Interviewer: The target is a TIGR04076 family protein, with this sequence: MKKVKITVMRKACYEDLISKYENPIEHACDVEEGKVYIANGWNRPENFCESAWSTISPFVLALSCGGEDIYDGWMKNKKSAMISCNDGFRPVSFLIEAIDK

The starting design is an 80-residue minibinder: SLERERNLKELIKLVIKLFKKHGISEKELKDVIDMARSSSAEDLKGILAVVKHLVKNGQDQIAIHILLIIAKGHAKRKSQ

Predicted complex (target, then binder):
Amino acid sequence: MKKVKITVMRKACYEDLISKYENPIEHACDVEEGKVYIANGWNRPENFCESAWSTISPFVLALSCGGEDIYDGWMKNKKSAMISCNDGFRPVSFLIEAIDK
Amino acid sequence: SLERERNLKELIKLVIKLFKKHGISEKELKDVIDMARSSSAEDLKGILAVVKHLVKNGQDQIAIHILLIIAKGHAKRKSQ
């Protein structure tokens, strides 16, 4: 089973949607762009957001098991995926890459 | 090992049921079964756990998709 590198690529913020639809609440997501996590198969990395894990982990497993070419030519690197967390206001984009070592 | 063979049999039964339910082609079914038979014990354990979880939660199409992604990777290695 290959290790999988997960990189925080982009934090988005849809201020127009937030102002219109979200109540004023405190938000605790403080992950920084550029942060790297290493996954072993289906195992969630320490301190990785559980909600984001629910979205990305099937594809993390697929890549760890030697899967490639997700969506037939989607990614320039066939052993990778770009998947966001499930936050509709402040999505975080993750680059997921199989590591050959 | 005995655990590997149990997981392999269980995964094959699950994949056949899942693929027939959704009308997936016999070629794709064969590719996934071939992948399962060539997979390590560790890989089979992970694949079975994830597919069972996805099917239990009504996410059959994601389960089919990850099986086909893994099978594609295994097929390319055989062609080298």
């Amino acid at each position: 089973m290959k290790k999988v590198k997960i990189t925080v690529m982009r934090k988005a913020c849809y201020e127009d949607l937030i102002s219109k639809y979200e109540n004023p609440i405190e938000h605790a997501c403080d992950v920084e762009e550029g942060k790297v996590y290493i996954a072993n198969g289906w195992n969630r990395p320490e301190n990785f957001c559980e909600s984001a894990w629910s979205t990305i982990s099937p594809f993390v497993l697929a890549l760890s098991c030697g899967g490639e070419d997700i969506y037939d030519g989607w990614m320039k690197n066939k052993k990778s995926a770009m998947i966001s967390c499930n936050d509709g206001f402040r999505p975080v984009s993750f680059l997921i890459e199989a590591i050959d070592k | 090992s005995l655990e590997r063979e149990r997981n392999l049999k269980e995964l094959i039964k699950l994949v056949i049921k899942l693929f027939k339910k959704h009308g997936i082609s016999e070629k794709e079914l064969k590719d996934v079964i071939d992948m399962a038979r060539s997979s390590s014990a560790e890989d089979l354990k992970g694949i079975l756990a994830v597919v069972k979880h996805l099917v239990k939660n009504g996410q059959d199409q994601i389960a089919i998709h990850i099986l086909l992604i893994i099978a594609k990777g295994h097929a390319k290695r055989k062609s080298q």

Designer: Every structure and binding outcome here comes from prediction, and none is measured.

Interviewer: The first step changes the binder's valine 50 to leucine, isoleucine 66 to leucine and isoleucine 70 to threonine. Does that reduce predicted binding?

Designer: Yes, it reduces it sharply. In the starting design, Val50 on helix 3 rests against the target's Trp42 and Leu61. On helix 4, Ile66 meets target Pro58 and Ala62, and Ile70 meets target Ala62 and Cys65. The variant has no reliable bound structure. Reshaping this hydrophobic cluster probably spoils its fit, but I can't single out one change. The starting design remains our template, the best design so far, on which each step builds.

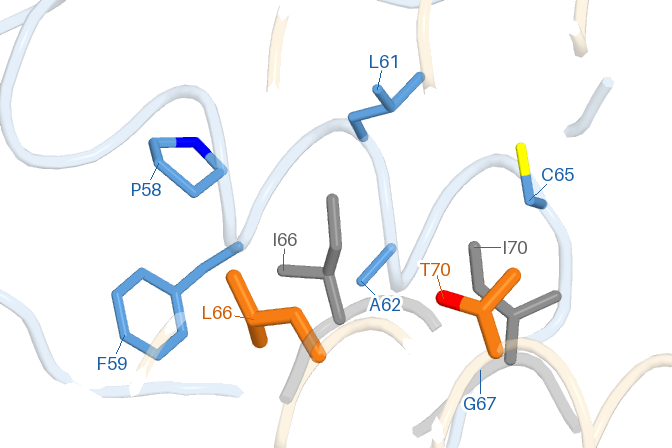
Isoleucine 66 to leucine and isoleucine 70 to threonine, with old side chains gray, new ones orange, and target residues including Pro58, Ala62 and Cys65 blue. Throughout, dashed lines are the polar contacts of just the one model drawn; only those that persist from model to model count as bonds in the text.

Interviewer: Does changing glycine 46 to methionine, valine 50 to isoleucine and isoleucine 66 to tyrosine impair modelled binding?

Designer: Yes, it is predicted to be severely impaired. Gly46 on helix 3 only grazes target Leu61, while the binder's Val50 and Ile66 already sit against the target. All three grow, so crowding is plausible, though the model cannot place this variant with any certainty. The template stays.

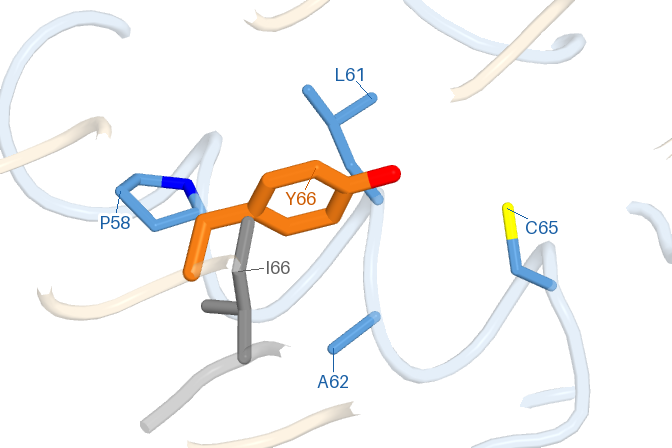
Isoleucine 66 to tyrosine, beside target Pro58, Leu61, Ala62 and Cys65.

Interviewer: Does predicted binding survive changing lysine 30 to serine?

Designer: Yes, it is computed to be intact. This position is on helix 2, and neither side chain makes lasting contact with the target. With nothing gained, the template keeps lysine.

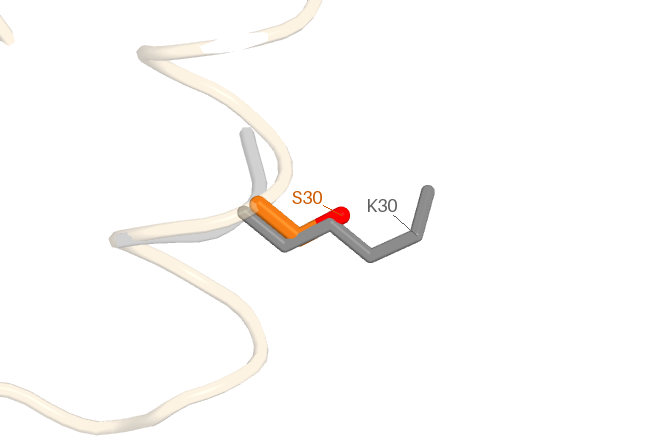
Lysine 30 to serine, with no target residue near enough to show.

Interviewer: I'd welcome your opinion on whether glutamate 42 to glycine, lysine 76 to threonine and arginine 77 to serine together push predicted affinity up or down.

Designer: Down, in the model. Glu42 lies against target Met1, which glycine hardly reaches. Lys76 has a salt bridge to target Asp69, while threonine instead touches and hydrogen-bonds to target Glu68. Serine loses Arg77's hydrogen bond to the backbone of target Gly66, and the binder's Leu54 also leaves target Pro58. These losses seem to outweigh any relief from removing positive charges near the target's Lys2 and Lys78. None of the changes is kept.

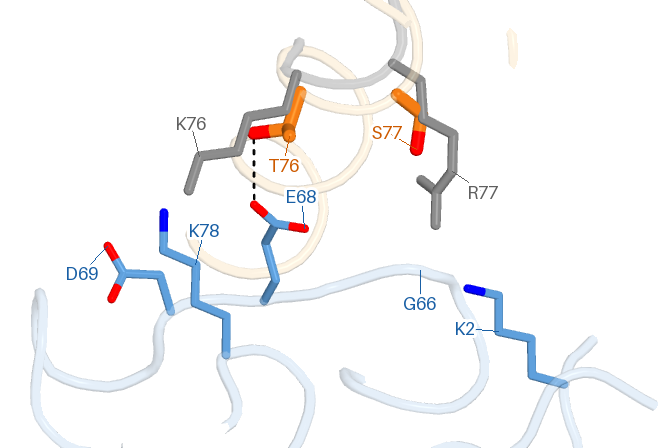
Lysine 76 to threonine and arginine 77 to serine, near target Lys2, Gly66, Glu68, Asp69 and Lys78.

Interviewer: Is the modelled interaction likely to be reinforced by changing aspartate 43 to tryptophan?

Designer: No, it is predicted to be badly undermined. Asp43 on helix 3 sits against target Cys65, and with tryptophan no dependable complex emerges. I infer that the bulky ring lacks room there. Aspartate stays.

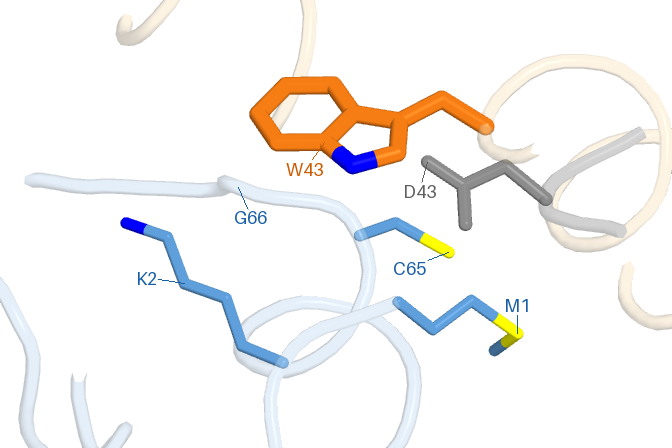
Aspartate 43 to tryptophan, near target Met1, Lys2, Cys65 and Gly66.

Interviewer: Does changing lysine 76 to glutamate reduce computed binding?

Designer: No, predicted binding holds. The binder gives up its salt bridge to target Asp69, but also sheds a positive charge near target Lys78. Glutamate settles against target Glu68 despite their shared charge. That tolerance suggests this salt bridge contributes little overall. The template keeps lysine.

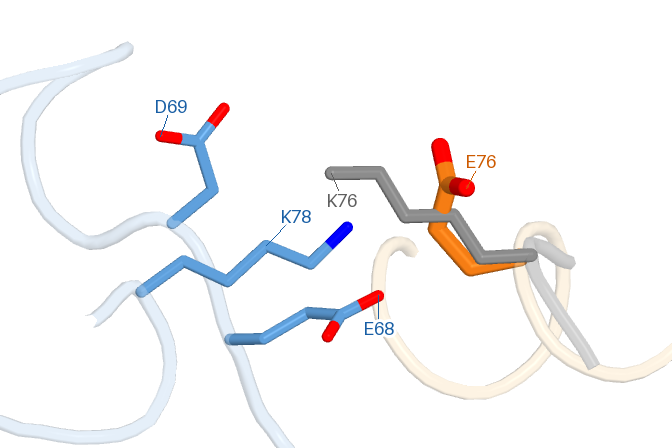
Lysine 76 to glutamate, with target Glu68, Asp69 and Lys78.

Interviewer: Does glycine 46 to alanine impair the binder's predicted hold on the target?

Designer: No, it improves modelled binding. Glycine brushes target Leu61, and alanine brushes both Leu61 and Met1. Such light contact explains little, but alanine favors a helix more than glycine does, so it may steady helix 3. Ala46 joins the template.

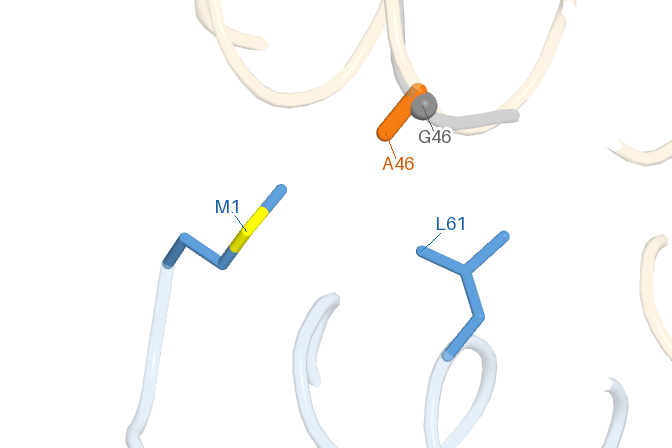
Glycine 46 to alanine, beside target Met1 and Leu61.

Interviewer: Does modelled binding come through intact when alanine 46 goes to isoleucine, histidine 65 to tryptophan and glycine 73 to leucine?

Designer: No, it is predicted to weaken greatly. In the template, Ala46 skims target Met1 and Leu61, His65 leans on target Tyr71, and Gly73 just reaches target Gly66 and Glu68. Larger side chains could hold the helices off the surface, but without a trustworthy bound structure I can't say which matters. All three are dropped.

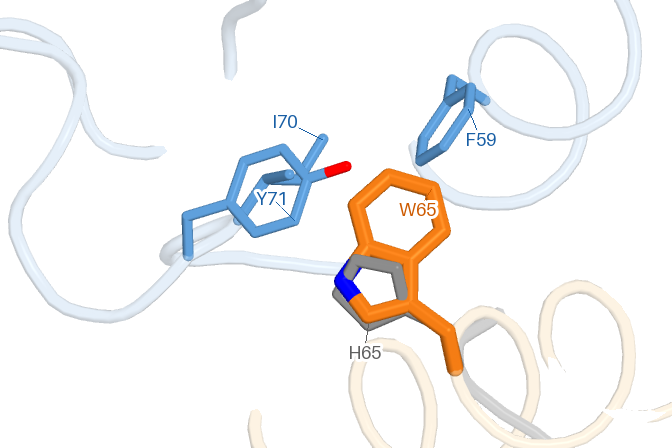
Histidine 65 to tryptophan, with the variant overlaid on the earlier design's pose, near target Phe59, Ile70 and Tyr71.

Interviewer: Would you expect arginine 77 to tyrosine to push affinity up or down?

Designer: Down, by the prediction. In this template Arg77 has only glancing contact with target Cys65 and Gly66, and tyrosine has no consistent contact at all. That small difference doesn't really explain the decline. Arginine stays.

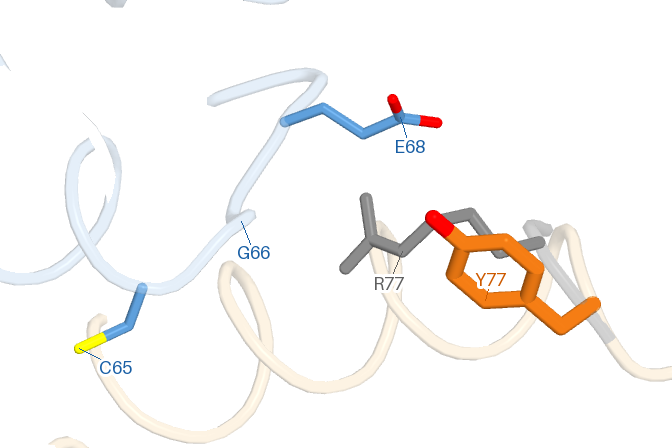
Arginine 77 to tyrosine, near target Cys65, Gly66 and Glu68.

Interviewer: Is isoleucine 47 to arginine expected to reinforce the interaction?

Designer: No, it is expected to undermine it. Ile47 on helix 3 presses against target Cys65. Arginine keeps that contact and hydrogen-bonds to the backbone of target Cys65 and Gly66, but the binder shifts. Its Ala46 now meets target Met1 and Cys65, and its Val50 meets Met1. Meanwhile its Glu42, Asp43 and Leu54 come away from target Met1, Cys65 and Pro58, respectively. The new bonds apparently don't repay the altered seating, so isoleucine stays.

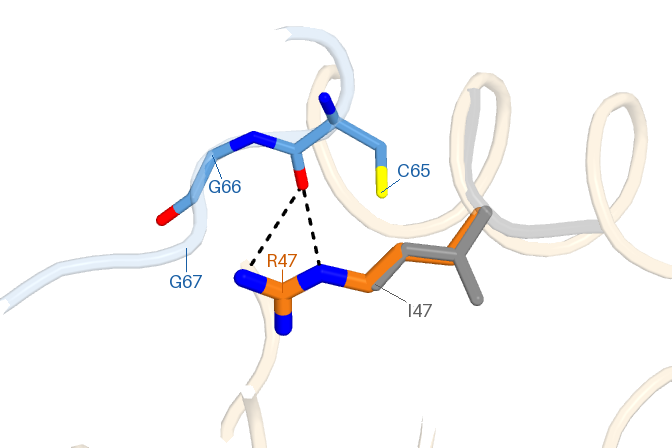
Isoleucine 47 to arginine, with the old binder overlaid on the new pose, beside target Cys65, Gly66 and Gly67.

Interviewer: Does changing the binder's isoleucine 70 to threonine, on its own, reduce predicted binding?

Designer: Yes, the predicted loss is large. Isoleucine covers target Ala62 and Cys65, and the threonine variant finds no convincing placement. This nonpolar patch seems poorly served by a shorter side chain bearing a hydroxyl. The change could account for the first step's result, though that doesn't clear the two leucines. The template is unchanged.

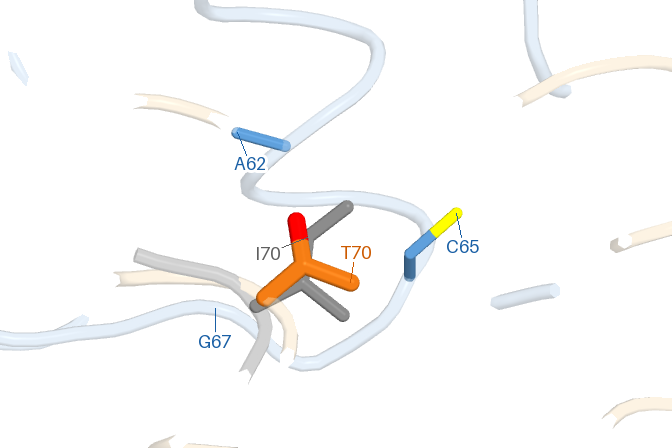
Isoleucine 70 to threonine, next to target Ala62, Cys65 and Gly67.

Interviewer: Does changing isoleucine 69 to alanine impair computed binding?

Designer: No, it greatly improves it in the prediction. Ile69 on helix 4 touches the target's Phe59, Ala62, Gly67, Glu68 and Ile70. Alanine retains the packing against target Ile70 and the backbone-to-backbone hydrogen bond with Glu68. Elsewhere, the binder's Ala46 gains target Trp42 as its His53 loses it, its Val50 gains target Pro58, and its Ile62 moves from Pro58 to Phe59. My reading is that a smaller side chain lets both helices settle more favorably. Ala69 enters the template.

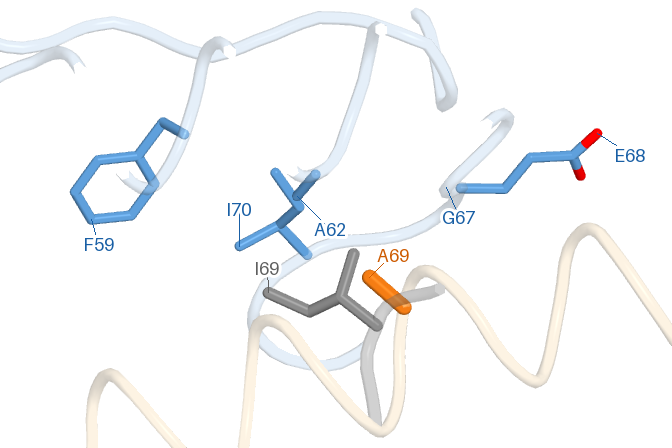
Isoleucine 69 to alanine, among target Phe59, Ala62, Gly67, Glu68 and Ile70.

Interviewer: Does predicted binding survive leucine 48 to tyrosine, histidine 53 to serine and isoleucine 66 to valine?

Designer: Yes, and it improves in the model. Positions 48 and 53 on helix 3 make no sustained target contact before or after. Valine meets target Pro58 and Ala62, as isoleucine does, and the binder's Arg77 regains its hydrogen bond to the backbone of target Gly66. The contacts don't reveal which change is responsible, and all three go into the template.

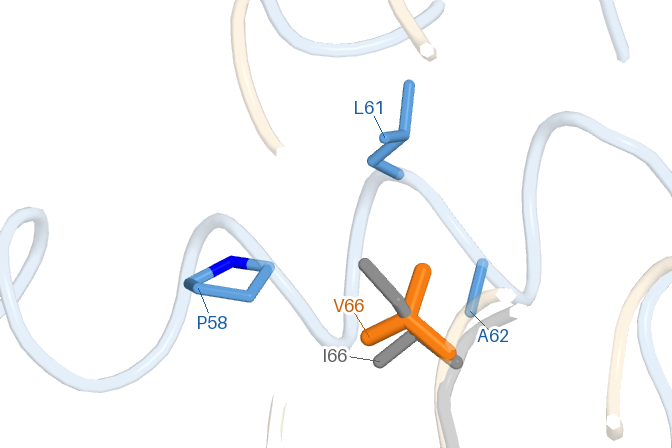
Isoleucine 66 to valine, beside target Pro58, Leu61 and Ala62.

Interviewer: In your view, does valine 66 to asparagine move modelled affinity up or down?

Designer: The prediction is down. Asparagine still touches target Ala62, but trades valine's packing against Pro58 for a hydrogen bond to its backbone. The binder's Lys72 also stops packing against target Asp69, and Arg77 loses its bond to target Gly66. Burying an amide on this nonpolar surface probably costs more than the new bond returns. Valine stays.

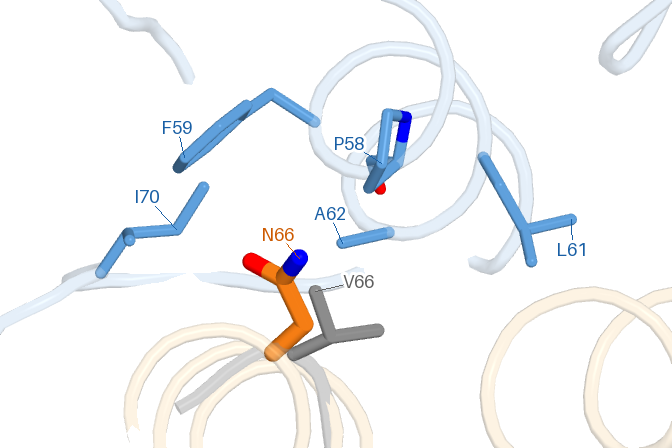
Valine 66 to asparagine, near target Pro58, Phe59, Leu61 and Ala62.

Interviewer: Is alanine 46 to leucine likely to strengthen the predicted interaction?

Designer: No, it is likely left as is, going by the model. Alanine now rests on target Trp42. Leucine keeps that and adds target Met1, while the binder's Asp43 leaves target Cys65. Gain and loss may cancel. There appears to be room for leucine, but the template keeps alanine.

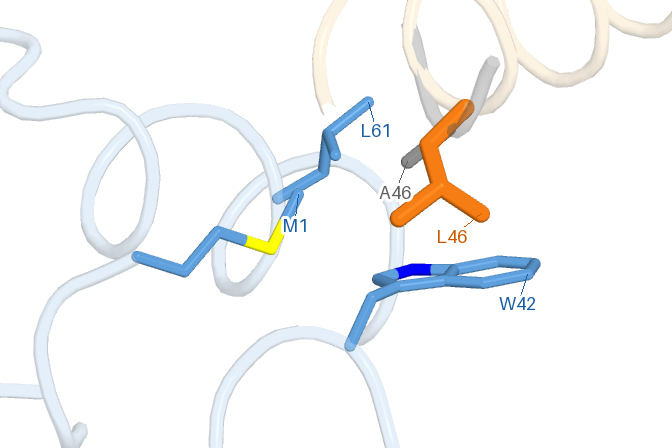
Alanine 46 to leucine, with target Met1, Trp42 and Leu61.

Interviewer: Does changing alanine 69 to tyrosine reduce modelled binding?

Designer: Yes, predicted binding falls steeply. Tyrosine keeps the backbone bond to target Glu68 and the contact with target Ile70. It leaves target Gly67 and reaches Tyr71, touching it and hydrogen-bonding to its backbone. The binder's Glu42 gains target Met1, but its Ala46, Val50 and His65 lose target Trp42, Pro58 and Tyr71, respectively. The ring seems to make local contacts at the expense of the wider fit. Alanine stays.

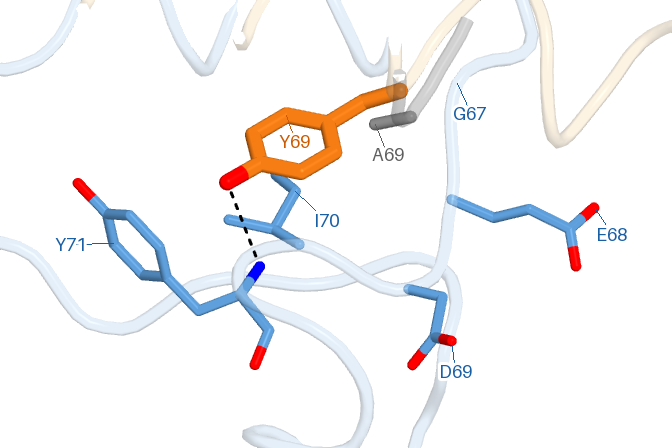
Alanine 69 to tyrosine, alongside target Gly67, Glu68, Ile70 and Tyr71.

Interviewer: Does glutamate 42 to aspartate impair predicted binding?

Designer: No, computed binding is left intact. Both acidic side chains merely graze target Met1 from helix 3, so shortening this one alters little. The template retains glutamate.

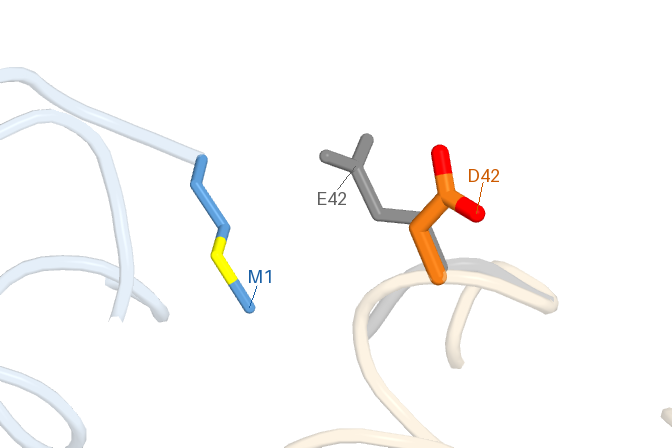
Glutamate 42 to aspartate, near target Met1.

Interviewer: Does computed binding survive changing alanine 69 back to isoleucine?

Designer: No, it is predicted to weaken drastically. Isoleucine keeps alanine's contacts and adds target Phe59 and Ala62, and the binder's Glu42 picks up target Met1. Yet the binder's Ala46, Val50 and Val66 come off target Trp42, Pro58 and Ala62, respectively, and its Lys76 nears the like charge of target Lys78. Tyrosine costs the same helix 3 contacts, which supports the idea that bulk here props the binder out of position. The template keeps alanine.

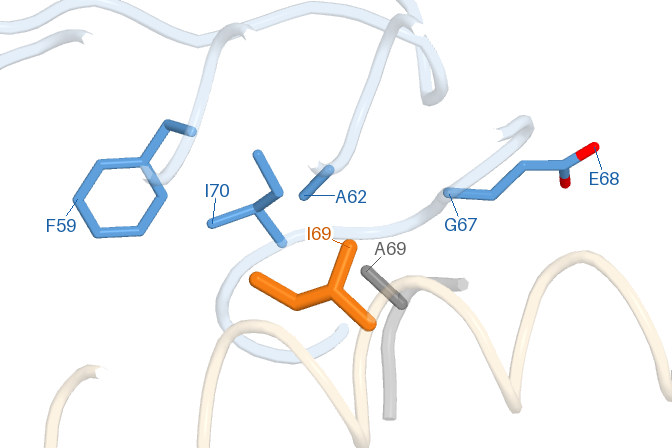
Alanine 69 to isoleucine, among target Phe59, Ala62, Gly67, Glu68 and Ile70.

Interviewer: Which way do glutamine 59 to lysine, histidine 65 to lysine and alanine 69 to valine push predicted affinity?

Designer: Far down, as modelled. Gln59, in a binder loop, has no regular target contact, and lysine there only brushes target Ser54. Lys65 lies against target Tyr71 as histidine does. Val69 touches target Gly67, Glu68 and Ile70 but lacks alanine's backbone bond to Glu68. As with isoleucine, the binder's Val50 and Val66 lose target Pro58 and Ala62, its Glu42 gains target Met1, and its Lys76 approaches target Lys78. That resemblance makes me suspect valine, though this step doesn't isolate it. The template stands.

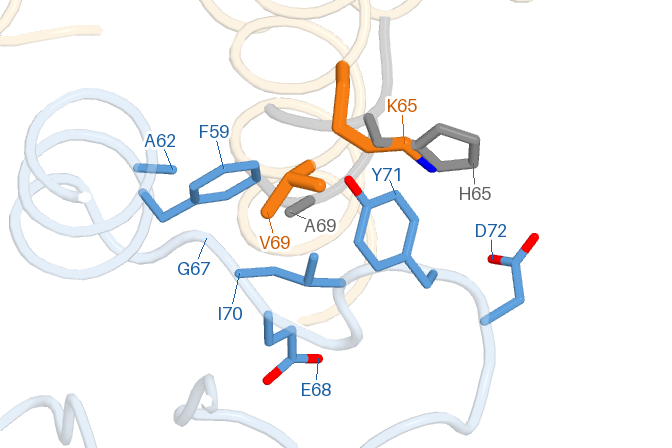
Alanine 69 to valine and histidine 65 to lysine, near target Phe59, Gly67, Glu68, Ile70 and Tyr71.

Interviewer: Which design comes out best overall?

Designer: The one carrying glycine 46 to alanine, leucine 48 to tyrosine, histidine 53 to serine, isoleucine 66 to valine and isoleucine 69 to alanine. It is predicted to bind far better than the starting design, and its interface is modelled with confidence.

Its sequence is: SLERERNLKELIKLVIKLFKKHGISEKELKDVIDMARSSSAEDLKAIYAVVKSLVKNGQDQIAIHVLLAIAKGHAKRKSQ

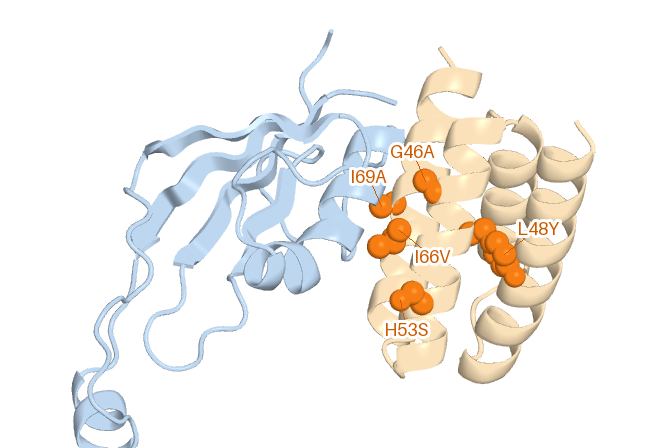
The whole final complex, with the target pale blue, the binder pale orange, and side chains that differ from the start as orange spheres.

Interviewer: What does this target want from a binder?

Designer: The predictions favor a compact, mostly nonpolar face on helices 3 and 4, laid against the target's Trp42 and its helix from Pro58 to Cys65. The binder's Ile47, Val50, Leu54, Ile62, Val66 and Ile70 supply that face. Aliphatic side chains are preferred to arginine at 47, asparagine at 66 and especially threonine at 70. At 46, alanine beats glycine, and leucine does about as well as alanine.

The clearest preference is for alanine at binder position 69, which keeps the backbone bond to target Glu68 and seems to let helix 3 settle onto target Trp42 and Pro58. Along the target's loop, the favored design has His65 against target Tyr71, Lys72 forming salt bridges with target Asp69 and Asp72, and Arg77 bonding to the backbone of target Gly66, although neither His65 nor Lys72 is tested alone. Binder positions 30, 42 and 76 tolerate the single changes tried.

The predictions argue against bulk at binder positions 43 and 69, and against polar groups in the hydrophobic face, even when they add a hydrogen bond. They favor side chains that let both helices sit well together over those that collect the most contacts for themselves.